# Side-chain swaps in a minibinder for a polyketide cyclase

The target is a bacterial polyketide cyclase.

Target sequence: MQMTKIINAPQERVWEILTDTRLWPLWGPSISAVDSPRRYLVTGLQGRVKTAVGLWLPFEITRFEAPDYWHWRVAGIPATGHRVTRRAAGGCELSFEFPLWAGPYALVCRRAAENIARLALEI

Starting binder sequence: LLLAFLAAAAGAFSKEENLEWYRIALEYEDDDETFTVDDDEADPEMAARFRALKREVRRRKRQ

Predicted complex (target, then binder):
Amino acid sequence: MQMTKIINAPQERVWEILTDTRLWPLWGPSISAVDSPRRYLVTGLQGRVKTAVGLWLPFEITRFEAPDYWHWRVAGIPATGHRVTRRAAGGCELSFEFPLWAGPYALVCRRAAENIARLALEI
Amino acid sequence: LLLAFLAAAAGAFSKEENLEWYRIALEYEDDDETFTVDDDEADPEMAARFRALKREVRRRKRQ
Repeated sequence: MQMTKIINAPQERVWEILTDTRLWPLWGPSISAVDSPRRYLVTGLQGRVKTAVGLWLPFEITRFEAPDYWHWRVAGIPATGHRVTRRAAGGCELSFEFPLWAGPYALVCRRAAENIARLALEI
Repeated sequence: LLLAFLAAAAGAFSKEENLEWYRIALEYEDDDETFTVDDDEADPEMAARFRALKREVRRRKRQ
């Protein structure tokens, strides 16, 4: 399953927002805090995310393919993929990839993409 | 909402419940290209049901 949003902002700006762990709580509605040994993502980065209800869960960056894709695992479970590509017509295309068995995440990913678009347009 | 993701991975939602979540998401969305499934999806029955649901919602919105 993919959730896709077109954003009228440079691909590089959206990629920065996606890969800067300090910004995750600002756009990830499931994330209230991040505990990471690195600010920016790399393959194999391990840390913890605090859920909206205050529970800490471990994460691992399982794929990091700069400048356009990363995927992670949360509590040992393959989670979302994140893709951002430049559009020939201008701006970029942001996609969240998630399993079909995770139906509620359709709404979470939609909201996250809206928040990312808003952040990308503020600067 | 990460807890909802973990519950889904543990099998907390039936196929019918997941389709209802997708109906809600599709009904809020104006662009019918927002939610898509790949042709090589691991659950082809669920992928076919999602595509049928998407056609149904699109048809209703055009009325």

All structures and binding effects here are model predictions, and experiments might show something different.

(1) Here is the call for T36Q: predicted binding is about flat. Binder T36 lies in a strand and forms a backbone-to-backbone hydrogen bond with target Q2, which glutamine preserves. A bond between main-chain atoms needs no particular side chain, which probably explains the tolerance. Elsewhere, binder A8 loses touch with target A102. The starting design remains the running best.

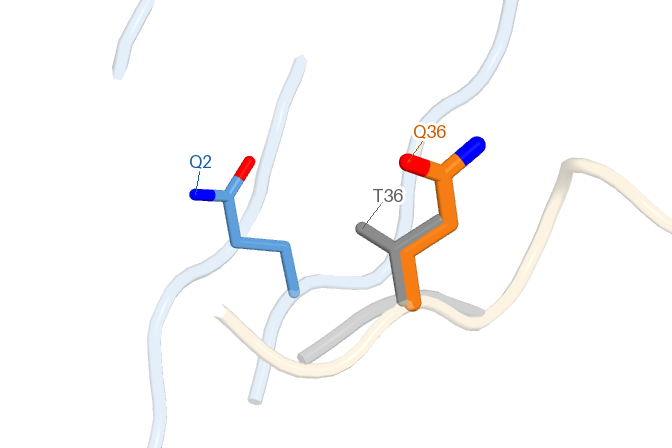
The T36Q swap beside target Q2, with the old side chain in gray, the new one in orange and the target in blue. Here and below, any dashes link polar atoms that lie close in one sampled model; some don't hold up in repeat predictions, and the text doesn't count them.

(2) The F35G variant's predicted affinity sinks far below that of the running best. From the same strand, binder F35 rests its ring against target M1, M3, A106 and R110. With glycine there, the binder can no longer be placed reliably on the target. Glycine removes a large nonpolar surface and makes a strand more flexible, and either effect could contribute to the loss. F35 stays.

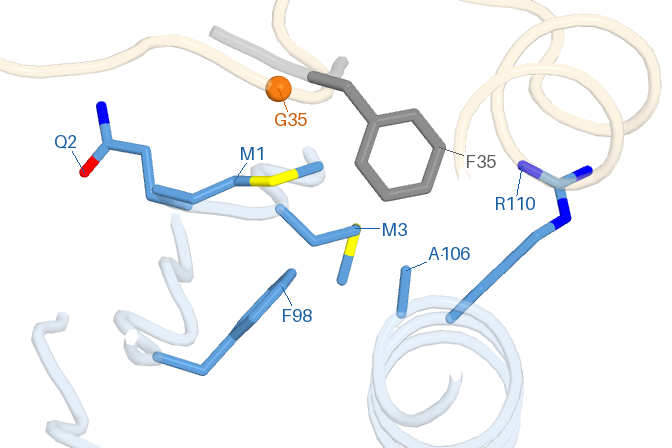
The F35G swap among target M1, Q2, M3, F98, A106 and R110.

(3) Were the binder to take on M46V, the expected result would be a loss of binding. M46, in the binder's third helix, reaches L100 in a target loop, whereas the valine variant has no dependable binding position. Both side chains are hydrophobic, so shape may be the issue: valine is shorter, and its branch next to the backbone suits a helix poorly. The swap is dropped.

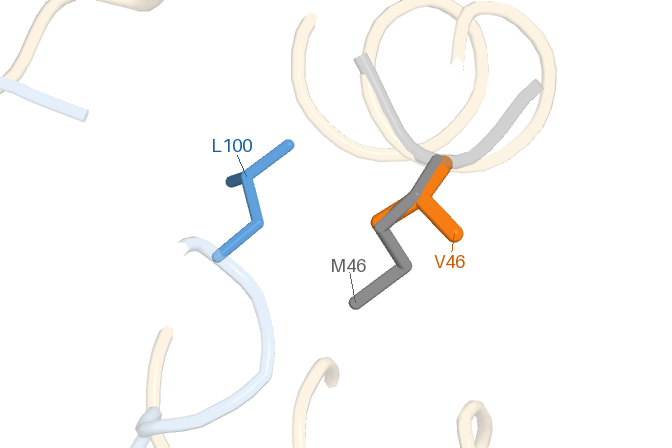
The M46V swap beside target L100.

(4) Seemingly, the F5V/L6R variant's modelled affinity is about the same as that of the running best. Both positions lie in the binder's first helix. F5 spreads across target P78, A79, P99, W101, A102 and Y105, of which the smaller valine reaches only Y105. Binder L6 meets target L57, A75 and I77, while arginine retains just I77. Binder A8 also parts from target A102. The contacts do not explain why so much can be shed at no evident cost, although this helix may contribute less than its footprint suggests. Neither swap is kept.

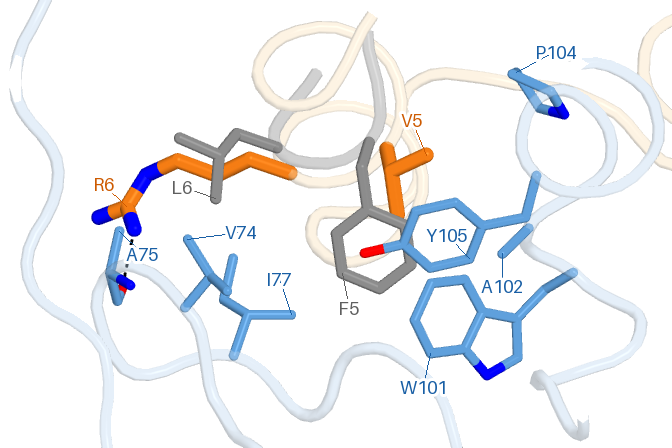
The F5V/L6R swaps with target V74, A75, I77, W101, A102, P104 and Y105.

(5) For V37Y, the predicted direction of binding is downward. V37 sits in the loop after the binder's strand and touches target M1 and L100. Tyrosine touches the same residues, but binder D38 loses its hydrogen bond to target Q2, and binder E41 comes away from target L100. The larger ring plausibly pushes the surrounding loop out of position. Valine is retained.

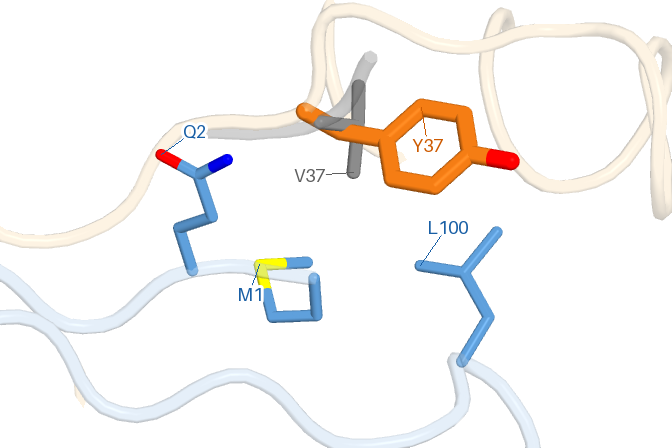
The V37Y swap near target M1, Q2 and L100.

(6) The call for L2F/T36L is that computed binding is roughly flat. In the first helix, binder L2 contacts target S30, T51 and L57, while phenylalanine keeps only S30. Binder position 36 trades its backbone bond with target Q2 for side-chain contact with target M1, M3, F98 and A106. This is largely the patch that binder F35 occupies in the running best, so the strand may have shifted.

Other contacts move too. Binder A4 meets target P104, binder D30 forms a salt bridge with target R110, and binder E33 pairs its backbone with target I6, while binder F5 leaves target P78, P99 and W101. Gains and losses may cancel, and the pair is not carried forward.

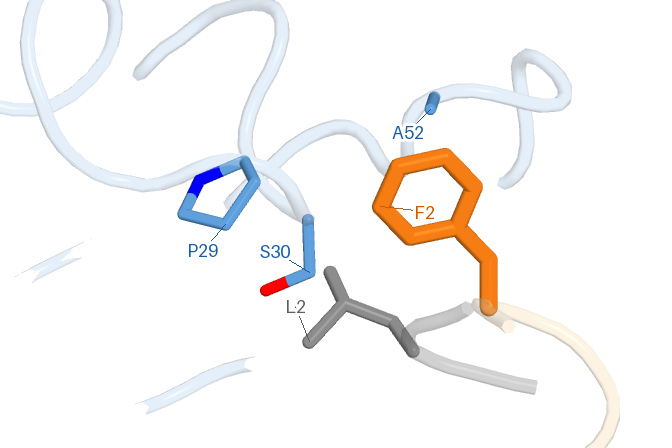
The L2F swap near target P29, S30 and A52, with the old binder superimposed on the new pose.

(7) The F50N variant's affinity is predicted to fall far below that of the running best. F50, in the binder's third helix, lies against target M1, and the asparagine variant yields no trustworthy complex. An aromatic ring is a good partner for methionine's nonpolar side chain, and a small polar amide is a poor substitute. The ring may also help hold the binder's own fold together. F50 stays.

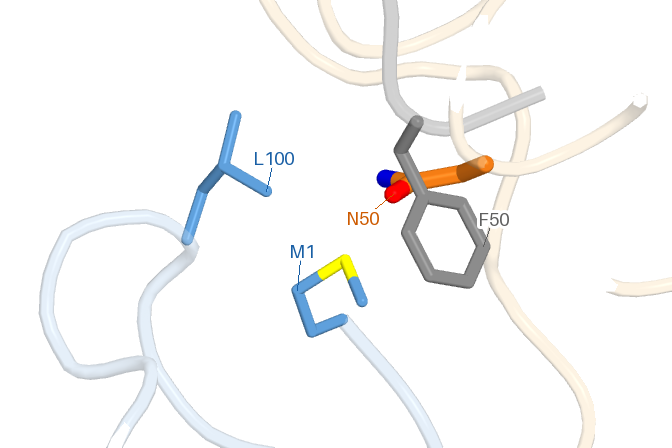
The F50N swap with target M1 and L100.

(8) Were the binder to take on Y22I, the modelled result would be essentially no change in binding. From the second helix, binder Y22 contacts target M1, F98, L100, G103 and A106 and hydrogen-bonds to the L100 backbone. Isoleucine has no hydroxyl for that bond and reaches only M1 and G103. However, binder A25 now settles against target A106 and L107, which may compensate. The running best keeps tyrosine.

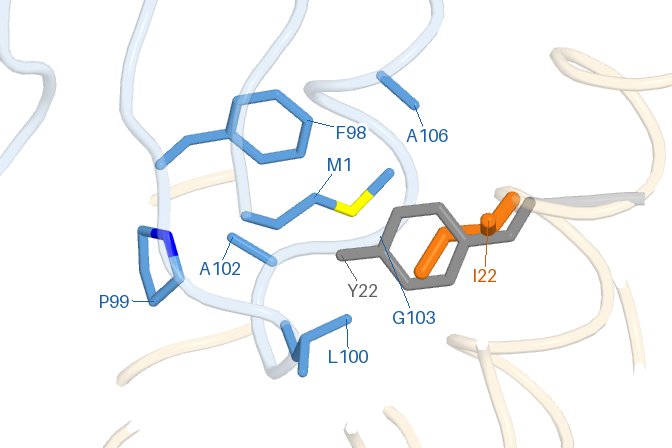
The Y22I swap among target M1, F98, P99, L100, A102, G103 and A106.

(9) The F50L variant's predicted affinity appears to be about the same as that of the running best. Leucine contacts target L100 in place of M1. Binder D32 gains a salt bridge with target K5, and binder Y28 gains a backbone hydrogen bond to target R110. Meanwhile, binder E29 loses its salt bridge with R110, and binder A8 and T34 separate from target A102 and M3, respectively. Set beside F50N, this suggests that position 50 needs hydrophobic bulk but can do without a ring. The swap is not adopted.

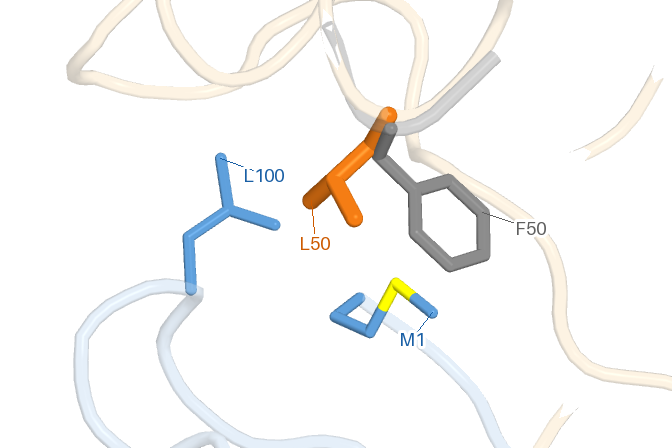
The F50L swap with target M1 and L100.

(10) For L6R alone, predicted binding moves in neither direction. Binder L6 gives up the nonpolar patch of target L57, A75 and I77, and arginine finds no lasting partner. Binder L2 also loses target S30, and binder A8 loses target A102. As in variant 4, the leucine's contacts seem dispensable in this sequence, perhaps because a flexible arginine can turn its charge toward water. The starting design is still the running best.

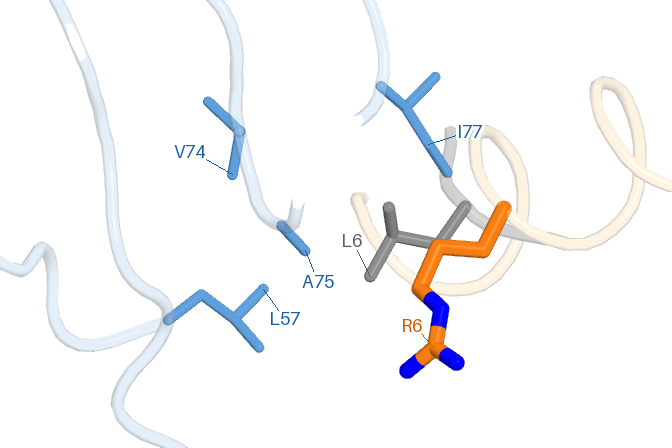
The L6R swap near target L57, V74, A75 and I77.

(11) Here is the call for L6A: predicted binding is up. Where leucine covers target L57, A75 and I77, alanine only grazes I77, but the neighbouring binder F5 now also reaches I77. The small, helix-favoring alanine may let that ring settle differently, though the contacts offer only a thin explanation for the gain. L6A is carried forward in the new running best.

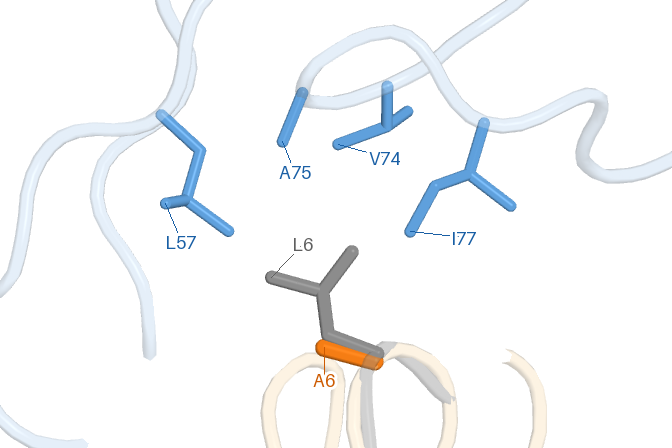
The L6A swap near target L57, V74, A75 and I77.

(12) The A4L/E33I variant's computed affinity rises above that of the running best. Position 4, in the binder's first helix, only brushes target P104 as either alanine or leucine. In the strand, binder E33 lies against target M3, K5 and R110 and forms salt bridges with K5 and R110, but it also sits near the like charge of target E114. Isoleucine keeps contact with K5 and gives up both the attraction and the repulsion.

Binder L1, Y28 and D32 gain contact with target S30, L107 and I6, respectively, while binder F35 loses target R110 and binder V37 loses target L100. Isoleucine may help because it favors strands and carries no charge near E114, but neither swap is tested alone, so the credit cannot be divided. Both enter the running best.

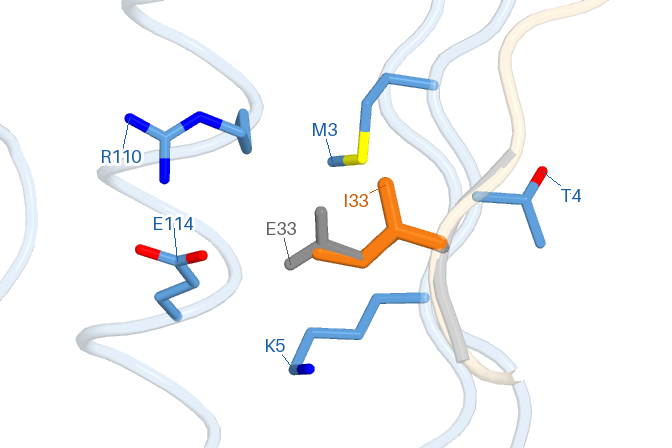
The E33I swap among target M3, T4, K5, R110 and E114.

(13) Were the binder to take on A6E, binding would be expected to stay much as it is. Alanine skims target I77, and the longer glutamate makes only glancing contact with target L57, V74, A75 and I77. These nonpolar side chains offer a carboxylate no charged partner, and it probably stays exposed enough to avoid a penalty. The running best keeps A6.

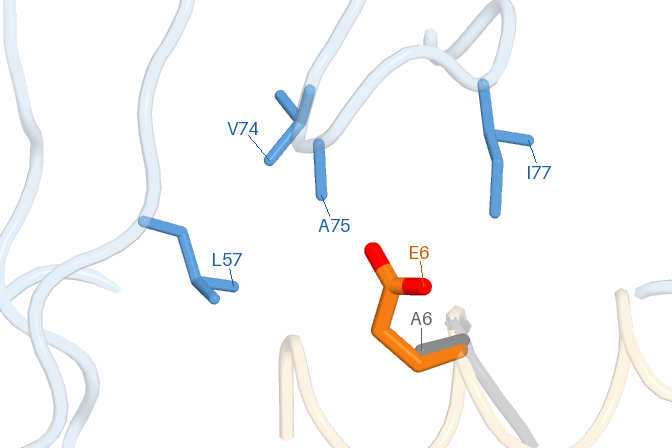
The A6E swap near target L57, V74, A75 and I77.

(14) Seemingly, the M46Q variant's predicted affinity is level with that of the running best. Glutamine touches target L100 more lightly than methionine does, but binder V37 regains L100 and binder D38 adds a hydrogen bond to the backbone of target M1. Binder N18 moves a hydrogen bond from the backbone of target W101 to that of L100. Taken with M46V, this suggests that length and helix compatibility matter more here than hydrophobicity, although the two swaps are made in different backgrounds. M46 is retained.

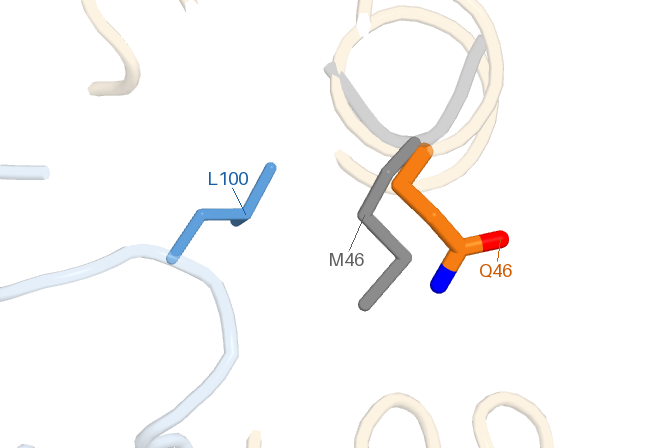
The M46Q swap beside target L100.

(15) For A6L, the predicted direction of binding is upward. Alanine's faint contact with target I77 gives way to leucine's fuller fit against target L57, A75 and I77. Binder L4 now rests on target P104, and binder V37 returns to target L100. This swap reverses variant 11, yet each is favored in its turn. The A4L/E33I pair acquired in between may change how the first helix sits, or the reversal may partly reflect variability in the predictions. The variant becomes the running best.

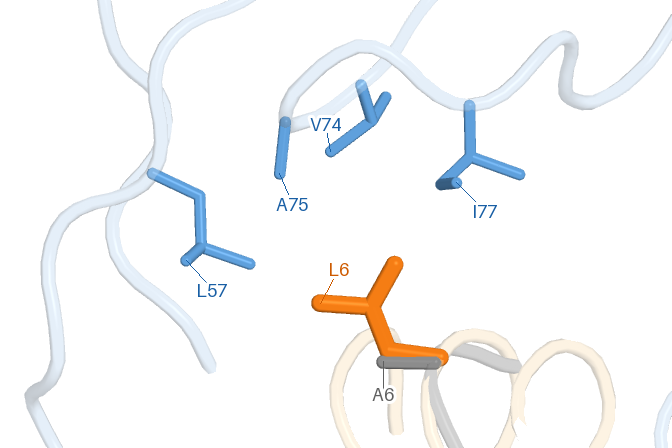
The A6L swap near target L57, V74, A75 and I77.

(16) The call for Y28M is that modelled binding is about flat. Y28, in the binder's second helix, lies against target L107 and R110. Methionine loses L107 but keeps R110, with an added backbone hydrogen bond. Binder D30 gains a salt bridge with target R110, and binder I33 reaches target E114. These exchanges appear to balance, and the swap is not kept.

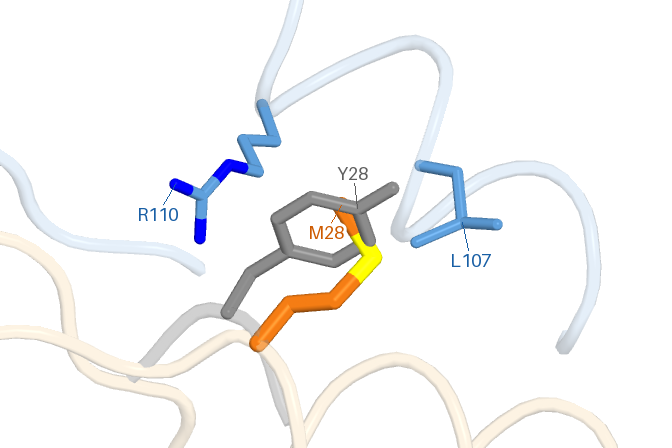
The Y28M swap beside target L107 and R110.

The overall best is variant 15. Because position 6 has returned to leucine, it differs from the start only by A4L/E33I. It is predicted to bind far better than the starting design, and its interface is modelled with confidence.

Final binder sequence: LLLLFLAAAAGAFSKEENLEWYRIALEYEDDDITFTVDDDEADPEMAARFRALKREVRRRKRQ

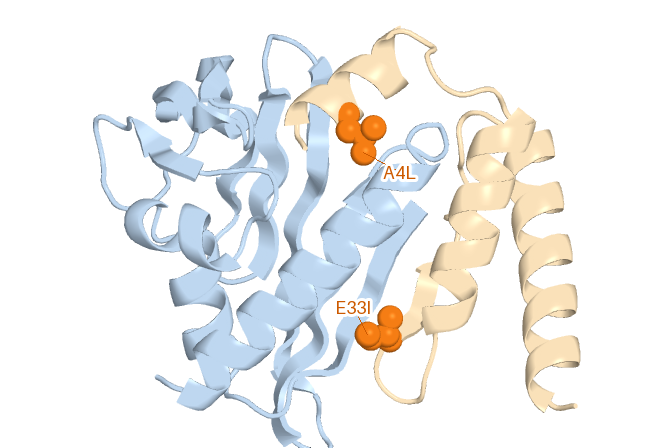
The final complex, with the target in pale blue, the binder in pale orange and the side chains changed by A4L/E33I as orange spheres.

The predictions favor, above all, a binder that covers the nonpolar surface around target M1, M3, L100 and A106. Binder positions 35 and 50 are the most sensitive of those tested, with phenylalanine favored at 35 and either phenylalanine or leucine at 50. Nearby, position 37 does better with compact valine, and position 46 with a long, helix-compatible side chain such as methionine or glutamine. The binder's backbone at 32, 34 and 36 pairs with target I6, T4 and Q2, and the side chain at 36 can vary. Hydrophobic L4 and I33 are favored as a pair.

Binder positions 2, 5, 22 and 28 tolerate the swaps tried, even when contacts are lost. Position 6 accepts charged residues, and its preference between leucine and alanine appears to depend on the rest of the sequence. Binder N18 and W21 engage the target around G103 but remain untested. The changes the predictions disfavor are glycine at 35, a small polar residue such as asparagine at 50, a bulky tyrosine at 37 and a short, branched valine at 46.